The target was a bacterial protein containing a pyridoxamine 5'-phosphate oxidase N-terminal domain.

Target sequence: MTDVAPTNRYQATFGTPSERARTKVVDYLDEFVQNFIRHAPFAVLASADSDGNCDASPKGGTPGFVKVIDDRHLLLPDVRGNNLFQSYENIDINPRVGLVFFIPGMNHTARVNGQAEVVGEEDLRQRGMDLDVFDPDDNAALQQGLLIEVEEAYPHCPRALNFSRLWDTEVIAANRDEPSVKR

The site combined helices and loops near the target's N terminus with others far later in its chain, mixing aromatic, polar and basic side chains. The binder was a helical miniprotein of 94 residues.

Starting binder sequence: GQEELVEKYKDIGKRFTKEVYDETKNGEQTPEDTYQAIEYAELLFEDVAYLGDDDLLEFFDEIMQFLAVVNDIVVLGEPFSDKLKELYEKAQSY

The predicted pose of the binder on its target:
Amino acid sequence: MTDVAPTNRYQATFGTPSERARTKVVDYLDEFVQNFIRHAPFAVLASADSDGNCDASPKGGTPGFVKVIDDRHLLLPDVRGNNLFQSYENIDINPRVGLVFFIPGMNHTARVNGQAEVVGEEDLRQRGMDLDVFDPDDNAALQQGLLIEVEEAYPHCPRALNFSRLWDTEVIAANRDEPSVKR
Amino acid sequence: GQEELVEKYKDIGKRFTKEVYDETKNGEQTPEDTYQAIEYAELLFEDVAYLGDDDLLEFFDEIMQFLAVVNDIVVLGEPFSDKLKELYEKAQSY
Repeated sequence: MTDVAPTNRYQATFGTPSERARTKVVDYLDEFVQNFIRHAPFAVLASADSDGNCDASPKGGTPGFVKVIDDRHLLLPDVRGNNLFQSYENIDINPRVGLVFFIPGMNHTARVNGQAEVVGEEDLRQRGMDLDVFDPDDNAALQQGLLIEVEEAYPHCPRALNFSRLWDTEVIAANRDEPSVKR
Repeated sequence: GQEELVEKYKDIGKRFTKEVYDETKNGEQTPEDTYQAIEYAELLFEDVAYLGDDDLLEFFDEIMQFLAVVNDIVVLGEPFSDKLKELYEKAQSY
């Protein structure tokens, strides 16, 4: 552990976090982020057009629906029923995207920023990317998807998840019965 | 090795949580203290996530839940509660 000046009283008392925790953003998917993505059933995809008009689009599936191809590439399959139209229009103009991944019950996330390209199965095969990441059910529906080249990736434990009690089962149960917001 | 690092973070987590609990129980924890405690725990959680030990991840997730209740009491003015004690004792049992 390098000698790093404490930033708060608890660091002074209990020790300074590793240098990695202070400089957590890397340009590849480390093992923790890869494992997180493989278990995530839900993510939000951010995109923007050339004028900066943003879209934030929820994406979901079975855990691991976003495929880890290697430590610099993700594939978000375009399955029927997902509303990807706005994201595709933005990506044609501005390929920069952001992803935040969630696992219900976990109070940390994984974040990935990078550039997206619309690809099909033939495009992936021509690049030598491993087709084993497609299971038969995903491949049966896949005509295209977003290949994401990773520029920044990191784990993040936002206090927002804890403070909102987002995964608190008692809060979830109470909310299901709240008549003022039911539709 | 890695087992020594896991035990190091477990020890840090237990001692840290005990200090925050005692100060909250005694009315000594300030909102600024709570902000710094949450910030420190978030930094530790990133180290813990890097280690990849599932039990340690569960432990630090429990610490974050404990700190959310501390924030309710210290920052939002909620009364000291049995929930805080339950979370503290659970964290100490790891």

All structures and binding outcomes here were computed predictions, and none was tested by experiment. Each variant was compared with the baseline, the best design up to that point.

## Q36→Y and Y40→A

In binder helix 2, Q36 hydrogen-bonded to target N8 and R9 and touched Y10. Binder Y40 lay against target Y10, Q11, F14 and P17 and hydrogen-bonded to the G15 backbone. Mutating both reduced predicted binding. The variant could not be placed reliably on the target. Losing the Y40 ring was a plausible cause, but the mutations were not separated.

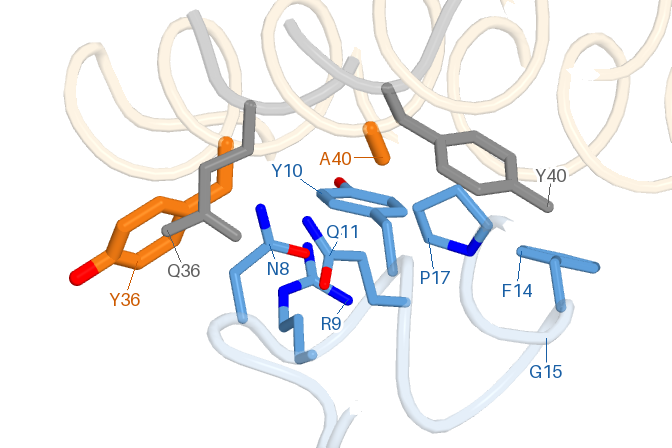
Binder Q36→Y and Y40→A, with old side chains gray, new ones orange, and target residues, including N8, Y10, F14 and P17, blue. These views use one predicted model apiece and draw its polar contacts as dashes; the discussion ignores those that don't recur across predictions.

## D47→T and L57→P

D47, in binder helix 2, hydrogen-bonded to the backbone and side chain of target S18, while L57, in helix 3, grazed target H108. This variant was predicted to bind worse, and its pose was uncertain. Either losing the carboxylate or distorting a helix with proline could have been responsible.

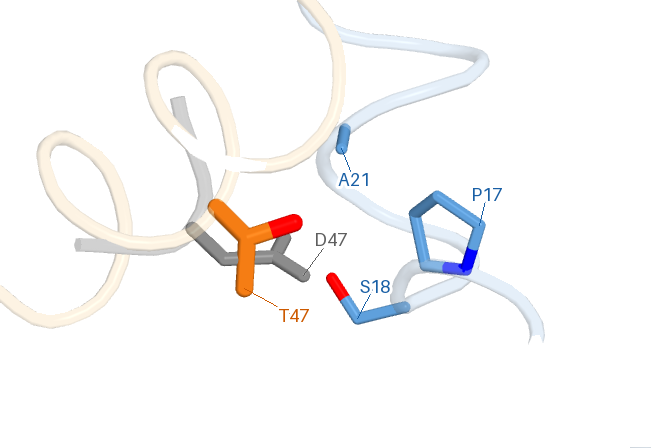
D47→T, overlaid on the baseline pose, with target P17, S18 and A21.

## L43→D

L43, in binder helix 2, rested against target P17. Aspartate left predicted binding unchanged and was not retained. It only brushed target R20, while binder L5, Y9 and I12 took over contact with P17. That may have offset losses elsewhere, including the salt bridge between binder E46 and target K24.

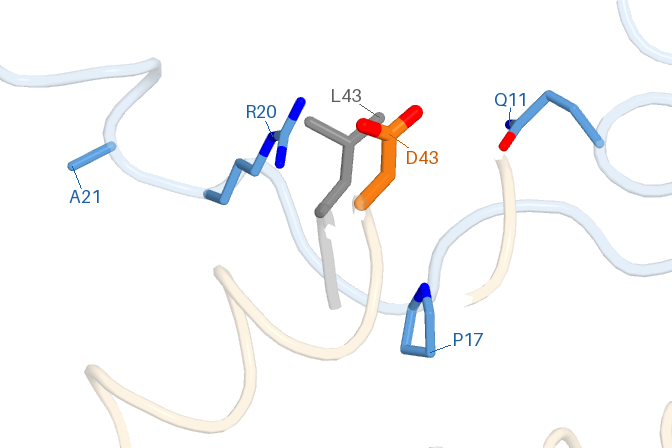
L43→D with target Q11, P17, R20 and A21.

## E19→L

In binder helix 1, E19 formed a salt bridge with target R9 and touched F14. The mutation was computed to be neutral. Leucine lay against target Y10 and F14, apparently trading a charge pair for nonpolar contact of similar value.

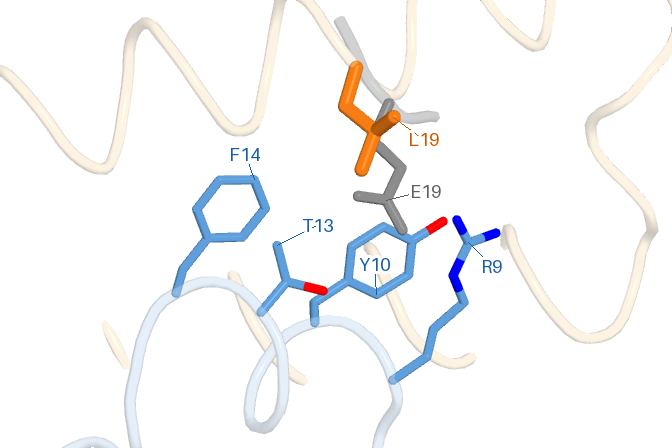
E19→L with target R9, Y10, T13 and F14.

## E46→F

E46, in binder helix 2, contacted target A21 and formed a salt bridge with K24. Phenylalanine improved predicted binding, and this variant became the baseline. The ring still touched both residues and also reached target P155, H156 and C157, while binder E42 gained contact with C157. Bridging these two target segments probably outweighed the lost charge pair.

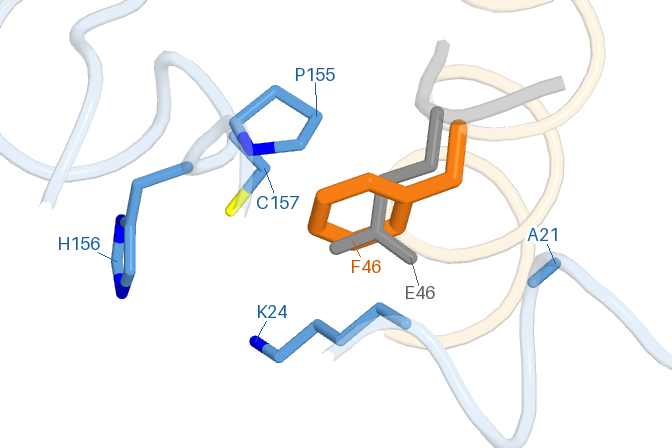
E46→F with target A21, K24, P155, H156 and C157.

## Q29→I

Q29, in a binder loop, hydrogen-bonded to target Y10. Predicted binding was unchanged with isoleucine, which made only marginal contact there. Binder E23 formed a hydrogen bond to Y10 instead, possibly compensating.

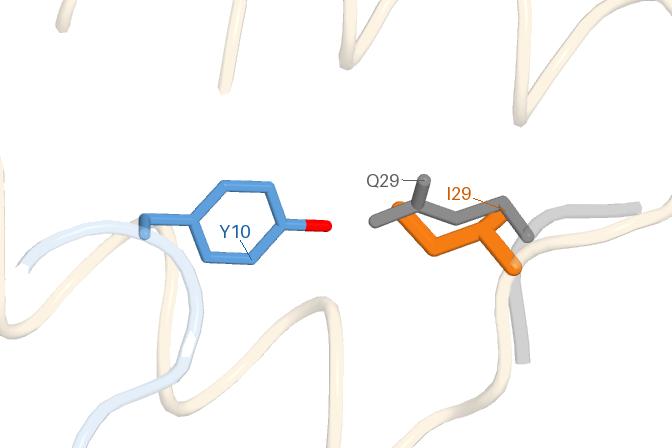
Q29→I with target Y10.

## Q36→T

Binder Q36 touched target Y10 and made hydrogen bonds involving backbone atoms with N8 and R9. By the model, the threonine variant was about as likely to bind. It stayed against N8 and Y10 without those bonds, suggesting that they were dispensable.

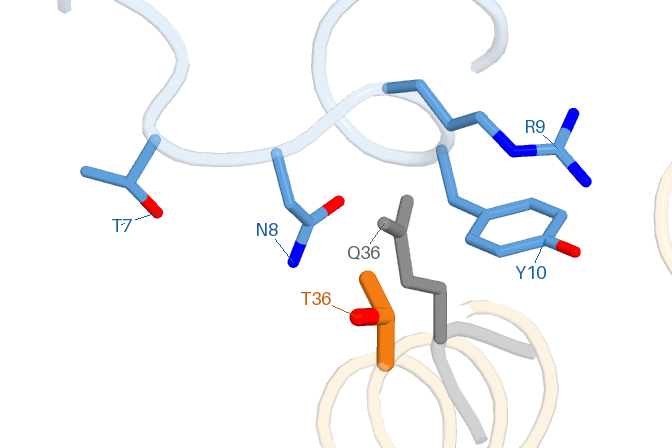
Q36→T with target T7, N8, R9 and Y10.

## I38→K and D47→H

In binder helix 2, I38 sat against target R159 and F163, and D47 hydrogen-bonded to target S18. The double mutation was computed to be highly unfavorable, and no dependable pose emerged. Lysine may have been repelled by R159, and histidine may have broken the S18 bonds, but neither effect was isolated.

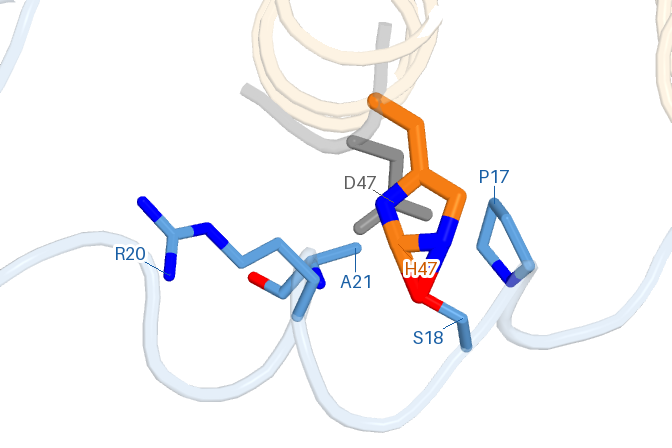
D47→H with target P17, S18, R20 and A21.

## F45→Y

F45, in binder helix 2, contacted target H108, C157 and P158. The tyrosine variant was predicted to bind far better and became the baseline. Its ring remained against H108 and P158. Elsewhere, binder Y50 reached target F32, and binder Q65 hydrogen-bonded to the target N162 backbone. The added hydroxyl showed no hydrogen bond to the target, so local contacts did not explain the gain; a shift in the binder's seating may have contributed.

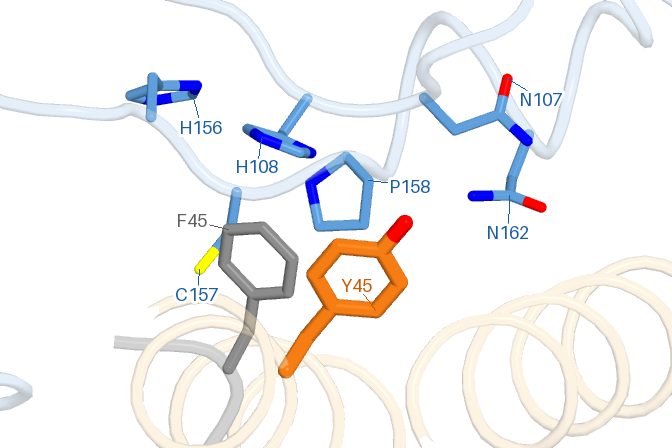
F45→Y with target N107, H108, C157, P158 and N162.

## E19→D and E23→N

Both glutamates, in binder helix 1, formed salt bridges with target R9, and E19 also touched target F14. Replacing them left predicted binding unchanged. Binder D19 preserved the interactions of E19, whereas N23 scarcely reached R9. That arginine probably had enough acidic partners without E23.

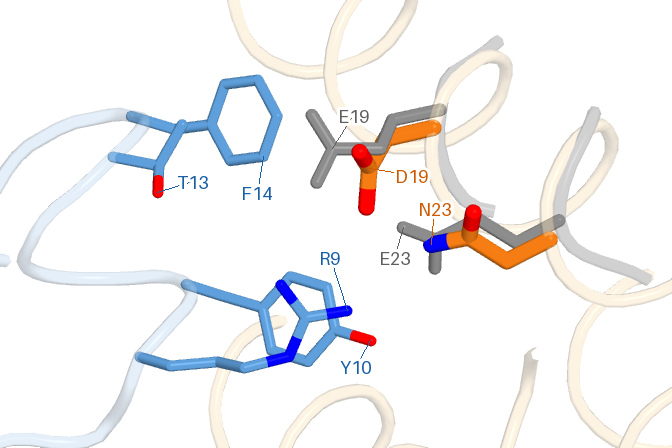
E19→D and E23→N with target R9, Y10, T13 and F14.

## D61→E and M64→F

In binder helix 3, D61 hydrogen-bonded to target N107 and N162, and M64 fitted against target P158, R159 and N162. Together the mutations were predicted to destabilize the complex greatly. Binder E61 made only glancing contacts, F64 no longer reached R159, and Q65 lost its bond to N162. The larger side chains may have disrupted a close fit, although their separate effects were unknown.

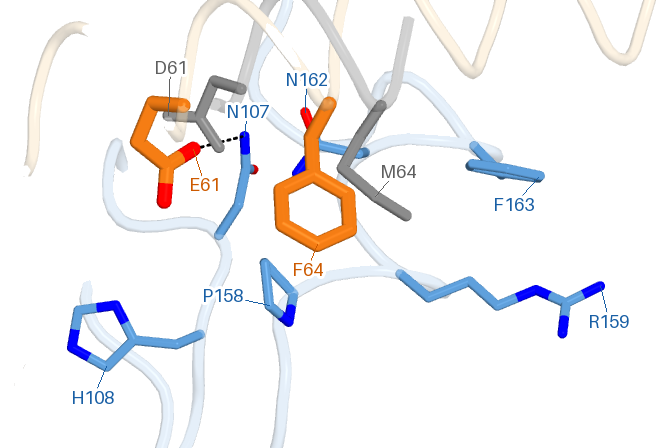
D61→E and M64→F with target N107, P158, R159 and N162.

## Y50→S

Y50, in binder helix 2, lay against target R20, F32 and P155. Serine made the design less likely to bind, by the model. It held no persistent target contact, presumably because it was too short to reach the surface the ring had covered.

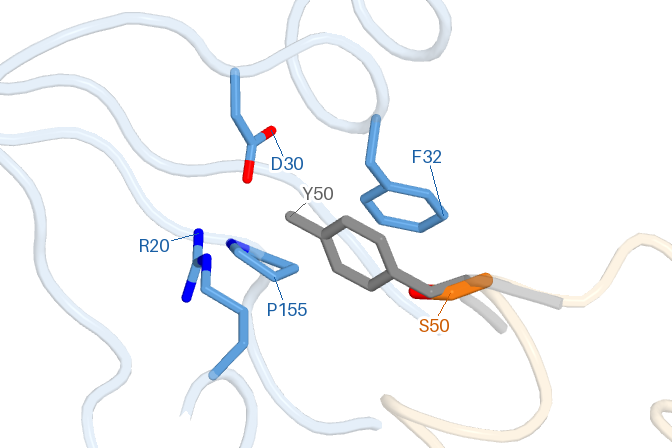
Y50→S with target R20, D30, F32 and P155.

## E39→Q

E39, in binder helix 2, hydrogen-bonded to target N8. The change to an amide was computed to be neutral. Glutamine only skimmed N8, suggesting that the bond had contributed little.

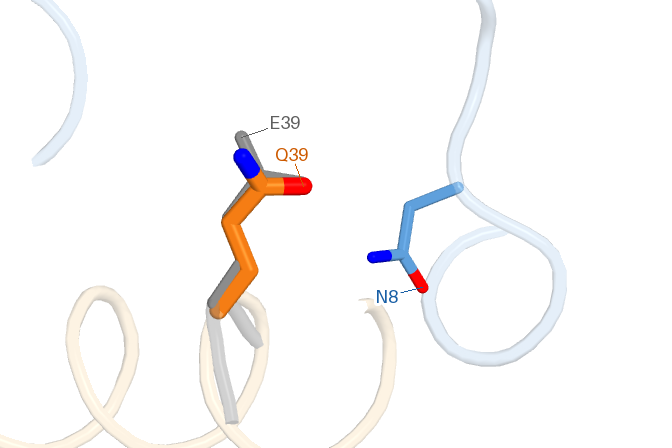
E39→Q with target N8.

## F16→V and D47→H

F16, in binder helix 1, met the rings of target Y10 and F14, while binder D47 hydrogen-bonded to target S18. Predicted binding was greatly reduced in this variant. Valine kept only F14, and histidine touched target P17 and A21 without bonding to S18. Both losses could have mattered, though every variant that replaced D47, always alongside another mutation, had fared worse.

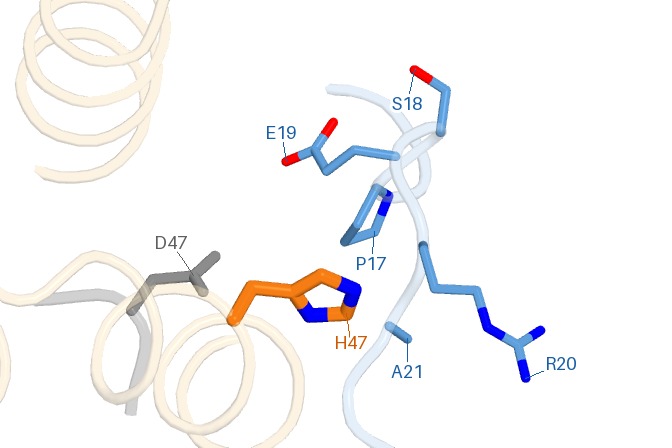
D47→H with target P17, S18, R20 and A21.

## L43→D and A49→L

In binder helix 2, L43 touched target P17, and A49 touched target F32. The pair of mutations was predicted to stabilize the complex, and both were kept. Binder D43 retained P17 and formed a salt bridge with target K24, while L49 spanned target F32 and H108. Binder Y50 also gained a hydrogen bond to target R20.

Leucine may have filled space that alanine left open. Aspartate, neutral earlier, may have benefited from K24 having been freed by E46→F. Neither was tested alone on this baseline, so the gain could not be assigned.

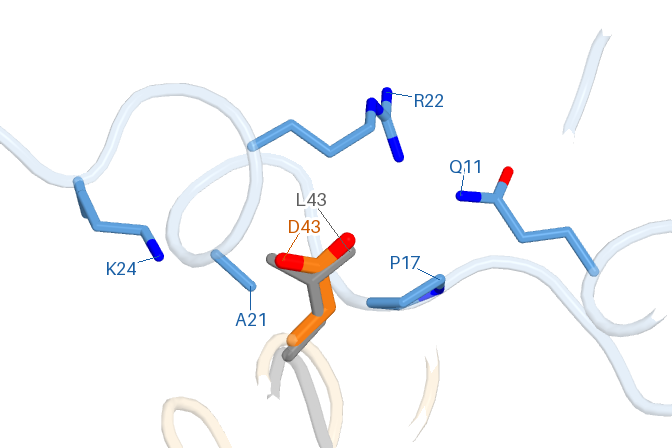
L43→D with target Q11, P17, A21, R22 and K24.

## Final design and predicted preferences

The best design carried L43→D, F45→Y, E46→F and A49→L. It was predicted to bind far better than the start, with a confidently modelled interface.

Final binder sequence: GQEELVEKYKDIGKRFTKEVYDETKNGEQTPEDTYQAIEYAEDLYFDVLYLGDDDLLEFFDEIMQFLAVVNDIVVLGEPFSDKLKELYEKAQSY

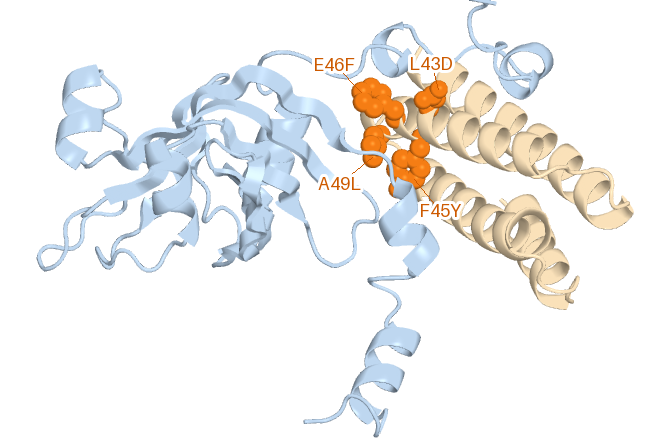
The final complex, with the target pale blue, the binder pale orange and side chains differing from the start as orange spheres.

The predictions favored an interface centred on binder helix 2, with large rings over the target's nonpolar surfaces. Single mutations supported tyrosine at 45 beside target P158, phenylalanine at 46 between target A21, K24 and P155, and tyrosine at 50 against target F32 and P155.

Paired mutations gave less direct support to binder F16 and Y40 against target Y10 and F14, and to nonpolar I38, L49 and M64 against target F163, F32 and P158, respectively. They likewise favored aspartates at binder 43, 47 and 61, facing target K24, S18 and N162 in turn.

Binder positions 19, 23, 29, 36 and 39, around target N8 to Y10, each tolerated losing a polar interaction. The changes to avoid, by the model, were shrinking the interface aromatics, replacing D47, and enlarging binder residues 61 and 64 together. Positive charge beside target R159, tyrosine at binder 36 and proline in helix 3 also remained suspect.